# Changing a minibinder against a HIT domain-containing protein

The target was a HIT domain-containing protein from unclassified Chloroflexota.

Target sequence: MSDNGQENCIFCKIVAGELPSAKVYEDDTVLAFLNLQQANPGHTLVVPKEHHRNIFDINEDIAADISRVAVRIARAIKTAFQPEGMNTLQNSEPAAMQSVFHYHLHLIPRYHGDDLLAFAHAPAATPDTLGTNAARIKAAL

Starting binder: KFLSLEEKKEIVEEFYEAYKKNDEYSSAEQFYYTFNYLYVYAEDDEELKEYLNEFREKHGLDDLF

Backbone model:
Amino acid sequence: MSDNGQENCIFCKIVAGELPSAKVYEDDTVLAFLNLQQANPGHTLVVPKEHHRNIFDINEDIAADISRVAVRIARAIKTAFQPEGMNTLQNSEPAAMQSVFHYHLHLIPRYHGDDLLAFAHAPAATPDTLGTNAARIKAAL
Amino acid sequence: KFLSLEEKKEIVEEFYEAYKKNDEYSSAEQFYYTFNYLYVYAEDDEELKEYLNEFREKHGLDDLF
Repeated sequence: MSDNGQENCIFCKIVAGELPSAKVYEDDTVLAFLNLQQANPGHTLVVPKEHHRNIFDINEDIAADISRVAVRIARAIKTAFQPEGMNTLQNSEPAAMQSVFHYHLHLIPRYHGDDLLAFAHAPAATPDTLGTNAARIKAAL
Repeated sequence: KFLSLEEKKEIVEEFYEAYKKNDEYSSAEQFYYTFNYLYVYAEDDEELKEYLNEFREKHGLDDLF
């Protein structure tokens, strides 16, 4: 029996209506609500109602539904809060800082100078490395 | 339907035990997120708020926000 994180999942309890939430969108498949810790105003989570651990576990149709809803909500956030940018991110596994094991897409409003995220710049890879890595991925599809 | 007071206490206890057993980043983050979630939504639930405040003091937990 695989550990998909469903036991004692706080997001499952929120989806079931067992815990309150500040909901912004709901349909049969998707729930969107405000993250408890607002990185900037309007920081929203878009989650499937069905429990899926992360990108390695979610089925494609549900992930597509989440993406479609996220576009609508991102535009509403832009109108409501006038962010200068937005991060959309989903963390999968603790190595990528996943802490709640229920797939959730973050919509994080951003403003110049808010100092919330930094990206390291790696050196460019060679064409041989890129081709080798691409072949390995294609072989696993 | 919303969870009862006793069910919320059980959640706190279970997540705390998992955190103390494993003490990894994800277990700690799950506990603190869950604890803070219940605390914020206990605004009008004095019995839950008292339980959570006592829990924090008993276990020497830092301020959660």

All structures and binding effects here were predicted by computer, and none was measured.

Mutant 1. The first changes to the parent, the best binder so far, were Phe2Met/Ala42Ser. Phe2 lay against target Pro20, while Ala42 had no lasting contact. Predicted binding was essentially unchanged, so the parent stayed. Met2 reached target Leu19 as well as Pro20, suggesting that a flexible hydrophobic chain could stand in for the ring.

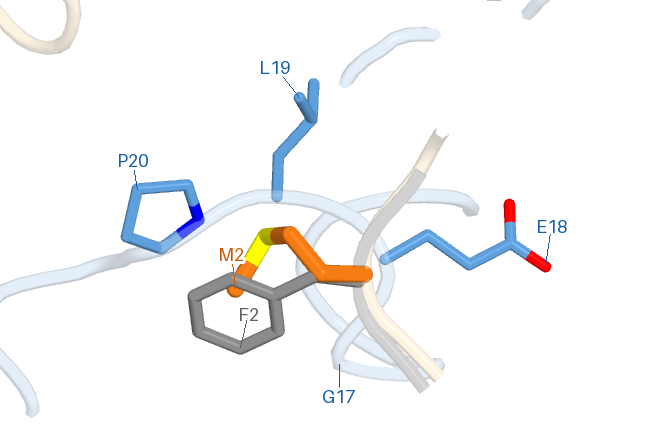
Phe2Met beside target Gly17 to Pro20, with the old side chain gray, the new one orange and target residues blue. The close-ups each come from a single predicted structure, whose polar contacts are dashed; the discussion ignores those that don't recur across predictions.

Mutant 2. Ser26Asn/Tyr33Met/Phe65Tyr altered residues touching target Pro94 and Phe101 (Ser26), Ile10, Phe11 and Leu36 (Tyr33), and Gln37 (Phe65). Tyr33 also hydrogen-bonded to target Asn35 and the Leu36 backbone. Computed binding went down. Met33 kept some hydrophobic packing but, lacking a hydroxyl, lost those bonds, a plausible cost. Tyr65 also left the target.

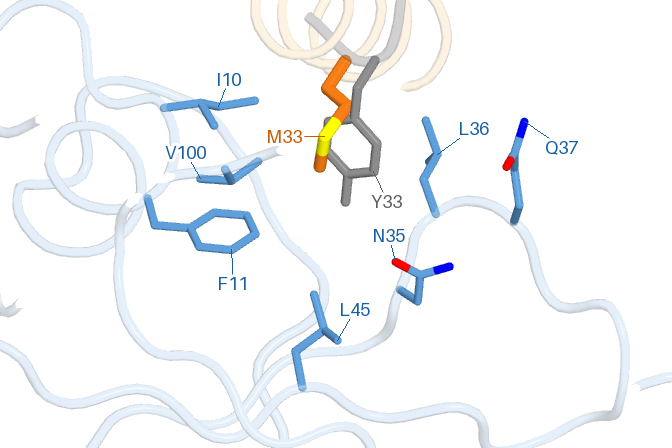
Tyr33Met among target Ile10, Phe11, Asn35 and Leu36.

Mutant 3. Tyr25Asp/Ser26Glu/Phe65Arg put charges where the parent grazed target Met97 and touched Pro94, Phe101 and Gln37. The modelled interface deteriorated. Glu26 kept the serine's partners, but Asp25 and Arg65 found none, and binder Tyr33 lost its bond to the target Leu36 backbone. The new charges apparently offered nothing in return.

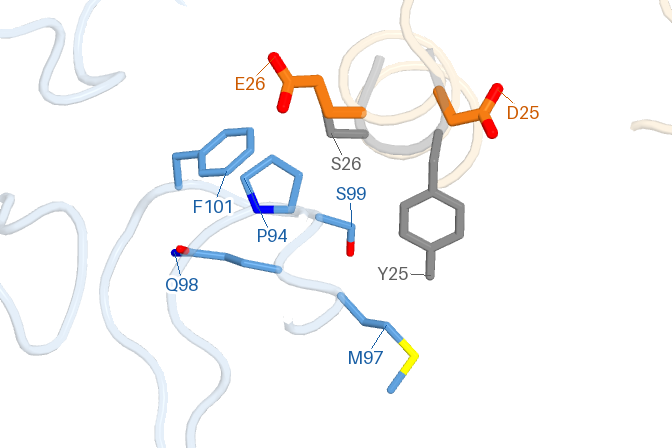
Ser26Glu and Tyr25Asp near target Pro94, Met97 and Phe101.

Mutant 4. Leu3Phe/Phe65Ile changed Leu3, which touched target Glu18 and Leu19 and shared a backbone hydrogen bond with Glu18, and Phe65, beside target Gln37. Predicted binding was much weaker. Phe3 kept the bond but lost Leu19, and Ile65 disengaged. A rigid ring may suit position 3 less well than leucine.

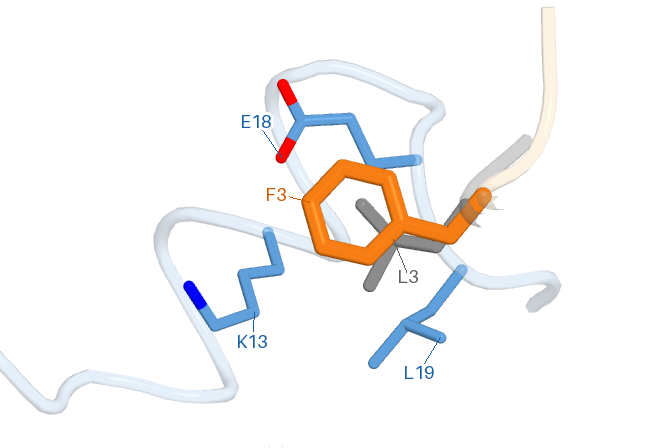
Leu3Phe beside target Lys13, Glu18 and Leu19.

Mutant 5. Glu29Tyr/Leu38Tyr replaced residues resting on target Ser99 and brushing Leu19, respectively. The mutant was predicted to bind more weakly. Tyr29 added target Val100, and Tyr38 hydrogen-bonded to the Glu18 backbone and packed against Leu19 and Pro20. However, binder Phe2 and Leu3 lost contacts with that same loop, so Tyr38 may have displaced them.

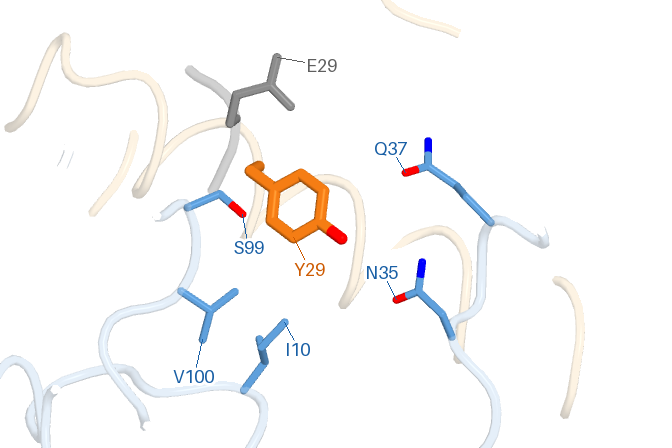
Glu29Tyr near target Ser99 and Val100.

Mutant 6. In Lys1Phe/Glu14Arg/Phe65Met, the outgoing residues skimmed target Gly17 and Glu18, hydrogen-bonded to Asn8 and touched Gln37, respectively. Computed binding fell. Arg14 bonded to target Asn8 and the Glu7 backbone, but brought its positive charge near target Lys13. That repulsion could have contributed, as could Met65 losing Gln37.

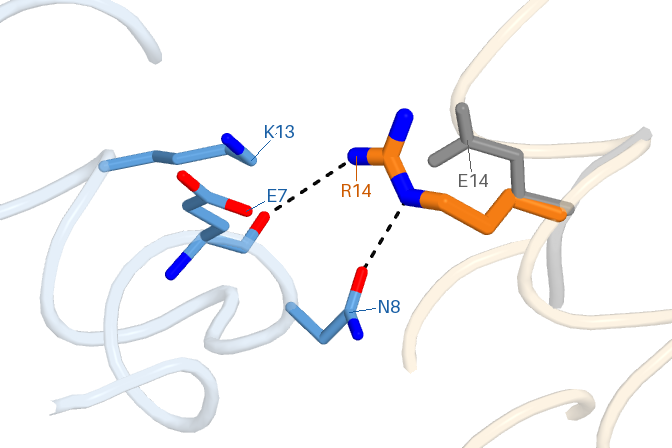
Glu14Arg among target Glu7, Asn8 and Lys13.

Mutant 7. Phe2Met/Glu14Asp/Tyr25Leu affected packing on target Pro20, the hydrogen bond to Asn8 and a faint contact with Met97. Predicted binding held level, and the parent was retained. Met2 again spanned target Leu19 and Pro20, the shorter Asp14 only grazed Asn8, and Leu25 made no lasting contact. The Glu14 bond therefore seemed dispensable.

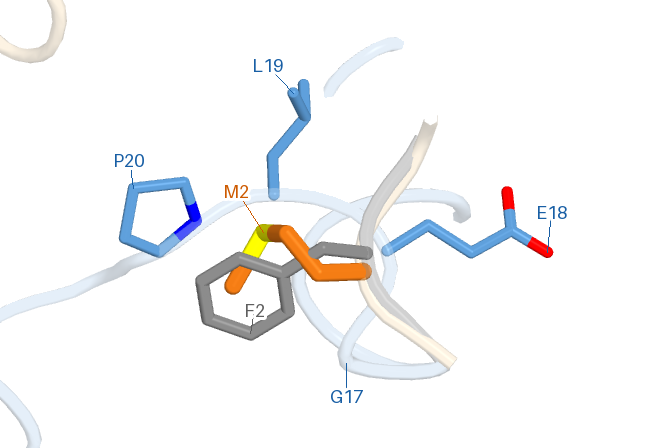
Phe2Met alongside target Leu19 and Pro20.

Mutant 8. Phe15Tyr/Tyr41Leu exchanged the rings lying against target Asn8 and Pro20, respectively. The modelled interface deteriorated sharply. Tyr15 added a hydrogen bond to the target Asn8 backbone and Leu41 still touched Pro20, though binder Tyr33 lost target Ile10. Leucine may cover proline less well than tyrosine does, but neither change was tested alone.

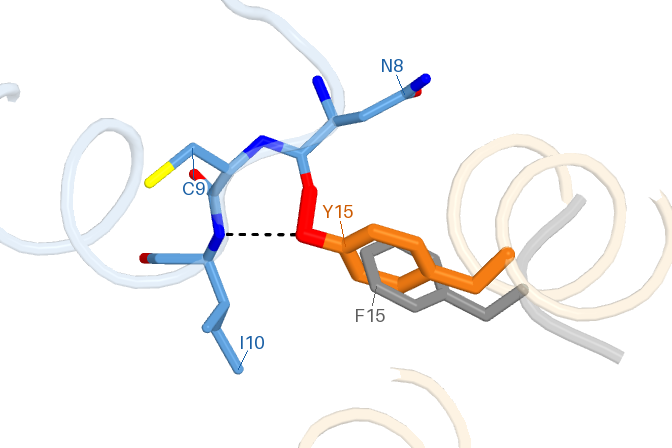
Phe15Tyr beside target Asn8, Cys9 and Ile10.

Mutant 9. Phe2Met/Ile11Phe changed the residues touching target Pro20 and Lys13, respectively. Computed binding went up, and this became the parent. Phe11, in the first helix, spread across target Asn8, Ile10 and Lys13, while Met2 added Leu19 and a backbone bond to Gly17. Binder Glu24 and Tyr25 also reached target Arg53 and Asn4. Since earlier Phe2Met mutants were neutral, the broader Phe11 surface was the likelier cause.

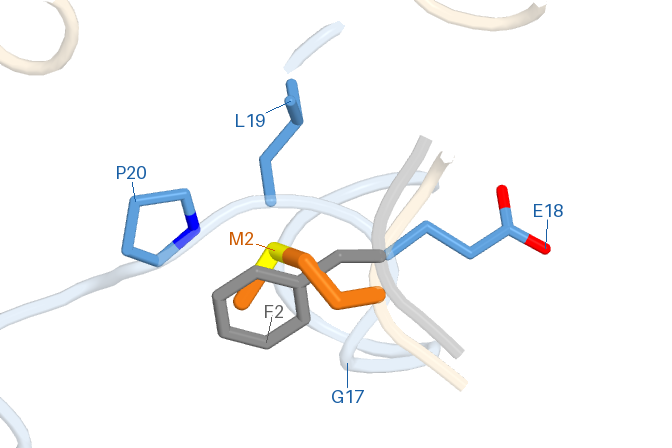
Phe2Met against the target loop from Gly17 to Pro20.

Mutant 10. Ala18Asn/Gln30Glu/Asn36Lys involved Ala18 on target Asn8, Asn36 on target Leu36, and Gln30, which touched target Val100 and hydrogen-bonded to the Ser99 and Phe101 backbones. Predicted binding was weaker. Lys36 kept its partner, but Asn18 only brushed Asn8 and Glu30 lost the Ser99 bond. Neutral glutamine may fit this loop better than a carboxylate.

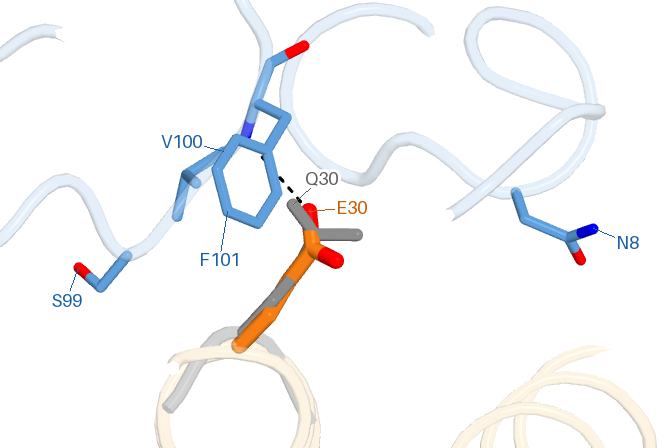
Gln30Glu beside target Ser99, Val100 and Phe101.

Mutant 11. Met2Phe/Ala18Tyr/Tyr25His replaced residues contacting target Gly17, Leu19 and Pro20 (Met2), Asn8 (Ala18), and Asn4 and Gly5 (Tyr25). Computed binding dropped. Phe2 packed broadly without the Gly17 bond, Tyr18 made only glancing contacts, and His25 came away. Loosening around the target's N-terminal loop may have been responsible.

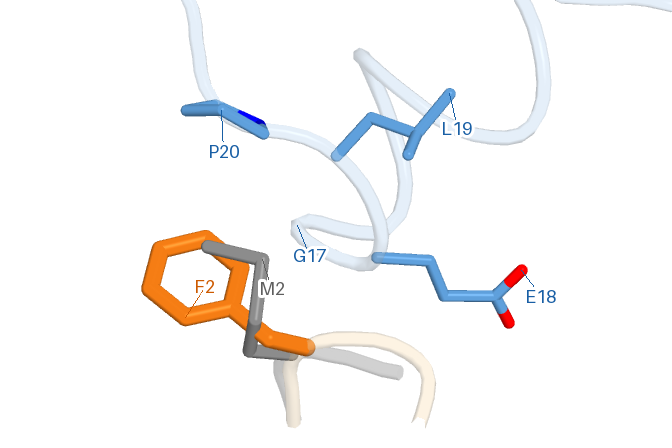
Met2Phe next to target Gly17 to Pro20.

Mutant 12. Met2Leu/Leu3Phe/Phe15His altered the binder's hold on target Gly17 to Pro20, along with a light touch on Asn8. The modelled interface deteriorated. His15 bonded to the target Asn8 backbone, but Leu2 detached, and Phe3, despite reaching Lys13 and Leu19, lost the backbone bond to Glu18. The binder's N-terminus was probably less well anchored.

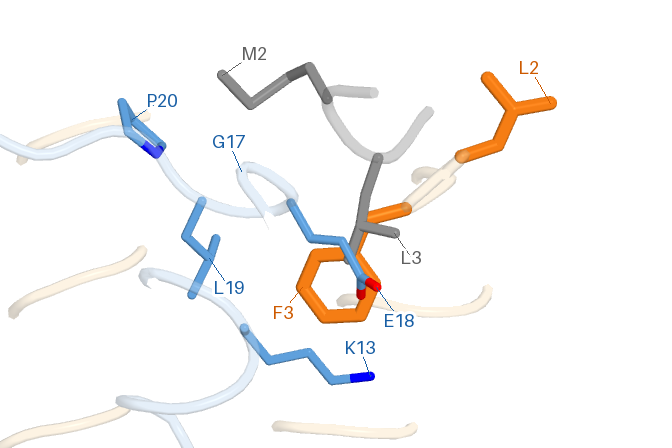
Leu3Phe and Met2Leu near target Lys13 and Gly17 to Pro20.

Mutant 13. Lys1Arg/Phe35Tyr changed a residue skimming target Ala16 to Glu18 and another with no lasting contact. Computed binding hardly moved, and the parent stayed. Arg1 remained peripheral and Tyr35 found no partner, as might be expected of conservative changes outside the main contact surface.

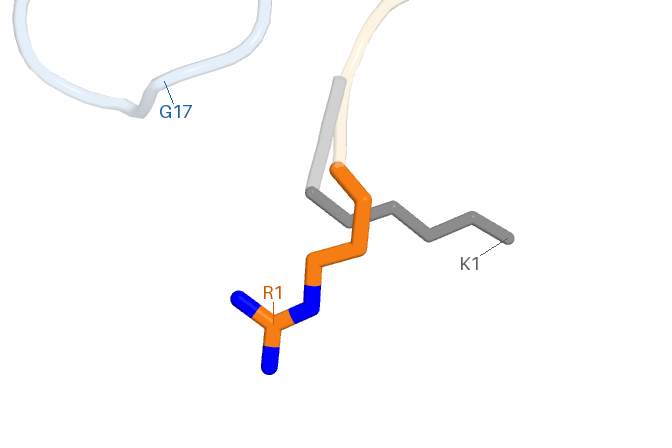
Lys1Arg near target Gly17.

Mutant 14. Tyr25Phe/Gln30Met/Tyr41Phe removed polar groups from residues contacting target Asn4 and Gly5, Ser99 to Phe101, and Pro20, respectively. The mutant was predicted to bind far more weakly. Phe25 disengaged, and Met30 touched Ser99 and Phe101 without hydrogen-bonding, both plausible costs. Phe41 still met Pro20, so its contacts revealed no role for the missing hydroxyl.

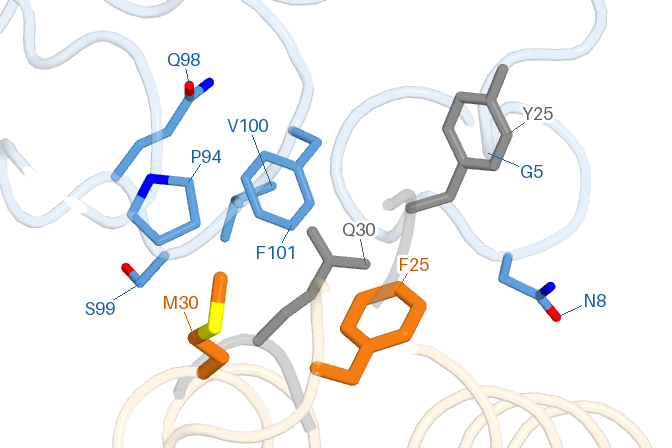
Gln30Met and Tyr25Phe with target Gly5 and Ser99 to Phe101.

Mutant 15. Lys1Arg/Glu14Asn/Phe15Asn replaced lightly engaged residues, Lys1 near target Ala16 to Glu18 and the others near Asn8. Predicted binding was stronger, and all three changes passed into the new parent. Asn15 hydrogen-bonded to the target Asn8 backbone, while Arg1 and Asn14 stayed marginal. Tyrosine and histidine had made that bond in weaker mutants, so any benefit may have depended on asparagine's compactness or on the accompanying changes.

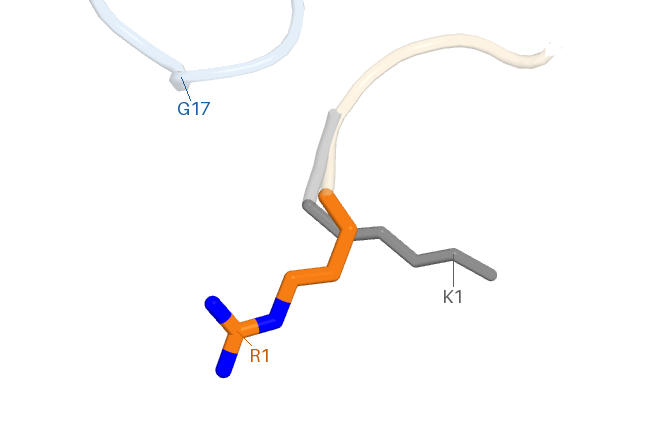
Lys1Arg beside target Gly17.

Mutant 16. Glu24Ser/Thr34Ile/Glu46Pro changed Glu24, which had a backbone-mediated hydrogen bond with target Arg53, Thr34 on target Ile10, and Glu46, which had no lasting contact. Computed binding went down. Ile34 kept Ile10, but Ser24 lost Arg53 and binder Tyr25 left target Asp3. The binder loop may have shifted, and proline could also have disturbed the third helix.

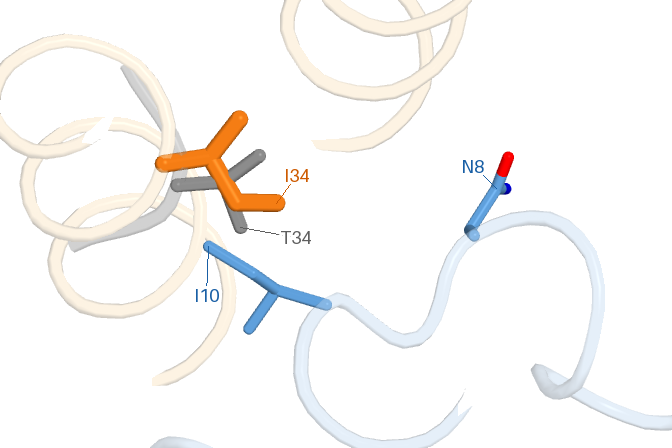
Thr34Ile near target Asn8 and Ile10.

Mutant 17. Leu3Phe/Tyr37Leu changed Leu3, on target Glu18 and Leu19, and Tyr37, which packed against target Ile10, Ile14 and Leu36 and hydrogen-bonded to the Pro20 backbone. Predicted binding weakened. Phe3 kept its partners and added target Lys13, whereas Leu37 lost Ile14 and the bond. Tyrosine's reach and hydroxyl probably mattered in this hydrophobic patch.

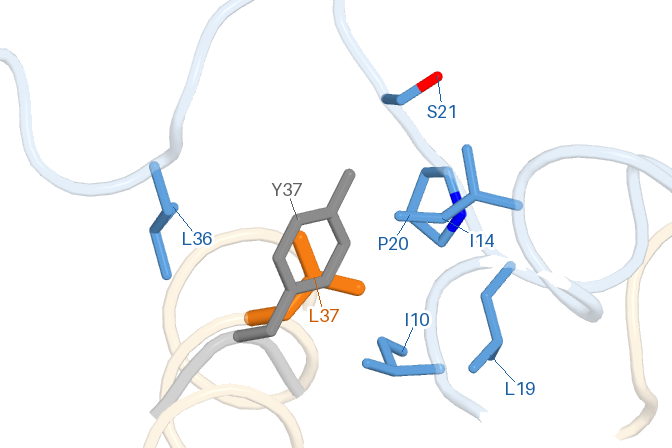
Tyr37Leu among target Ile10, Ile14, Pro20 and Leu36.

Mutant 18. Arg1Asn/Tyr25Arg/Tyr33Lys replaced the peripheral Arg1, Tyr25 on target Asp3 to Gly5, and Tyr33, which touched target Phe11, Leu36 and Val100 and hydrogen-bonded to Asn35 and Leu36. Computed binding fell steeply. Asn1 stayed marginal, Arg25 detached, and Lys33 touched only target Ser99. Charged chains evidently could not reproduce the tyrosines' packing and hydrogen bonds.

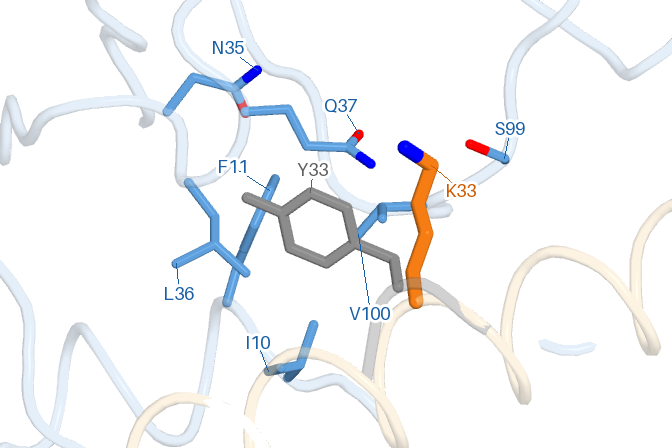
Tyr33Lys with target Phe11, Asn35, Leu36, Ser99 and Val100.

Mutant 19. Asn15His/Glu29Thr changed the residues bonded to the target Asn8 backbone and resting on Ser99, respectively. Predicted binding was much weaker. His15 kept the bond, but Thr29 hardly reached Ser99, and binder Lys8 and Tyr25 lost target Leu19 and Asp3. The bulkier ring may have shifted the binder, although these contacts did not fully explain so large a drop.

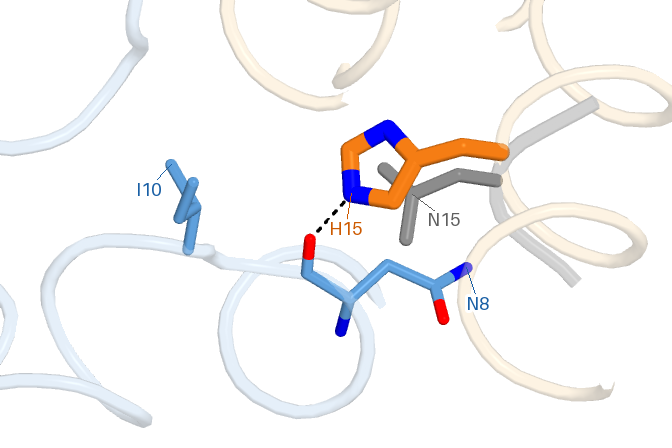
Asn15His beside target Asn8 and Ile10.

Mutant 15 was the best design overall, carrying Lys1Arg/Phe2Met/Ile11Phe/Glu14Asn/Phe15Asn relative to the start. Its predicted binding was far stronger than the starting binder's, and its interface was modelled with confidence.

Final binder: RMLSLEEKKEFVENNYEAYKKNDEYSSAEQFYYTFNYLYVYAEDDEELKEYLNEFREKHGLDDLF

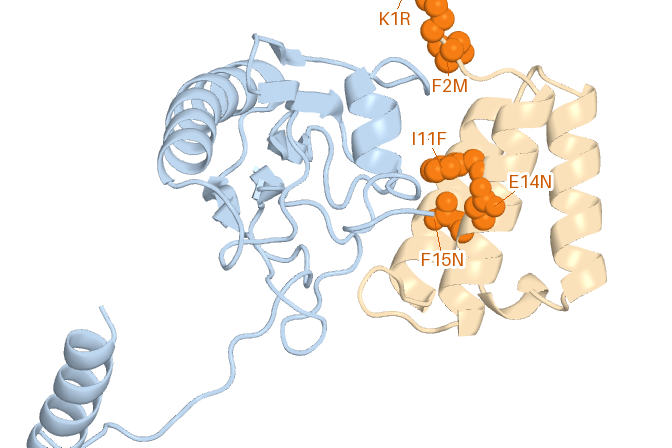
The final complex, with the target pale blue, the binder pale orange and side chains differing from the start as orange spheres.

The predictions favored aromatic residues over the target's hydrophobic surface, although changes always came in groups and individual preferences remain inferences. In the binder's second helix, Tyr33 and Tyr37 combined packing around target Ile10, Phe11, Ile14 and Leu36 with hydrogen bonds, and Tyr41 covered Pro20. In the first helix, Phe11 spanned target Asn8 to Ile10 and Lys13. Along target Glu18 to Pro20, the favored pair was Met2 and Leu3.

At the polar edges, the predictions favored compact Asn15 against the target Asn8 backbone, Glu24 near Arg53, Tyr25 along Asp3 to Gly5, and Glu29 and Gln30 at Ser99 to Phe101. They argued against replacing tyrosines 33, 37 and 41, putting phenylalanine at position 3, or placing a positive charge at position 14 near target Lys13. New contacts often failed to improve predicted binding when established ones were lost.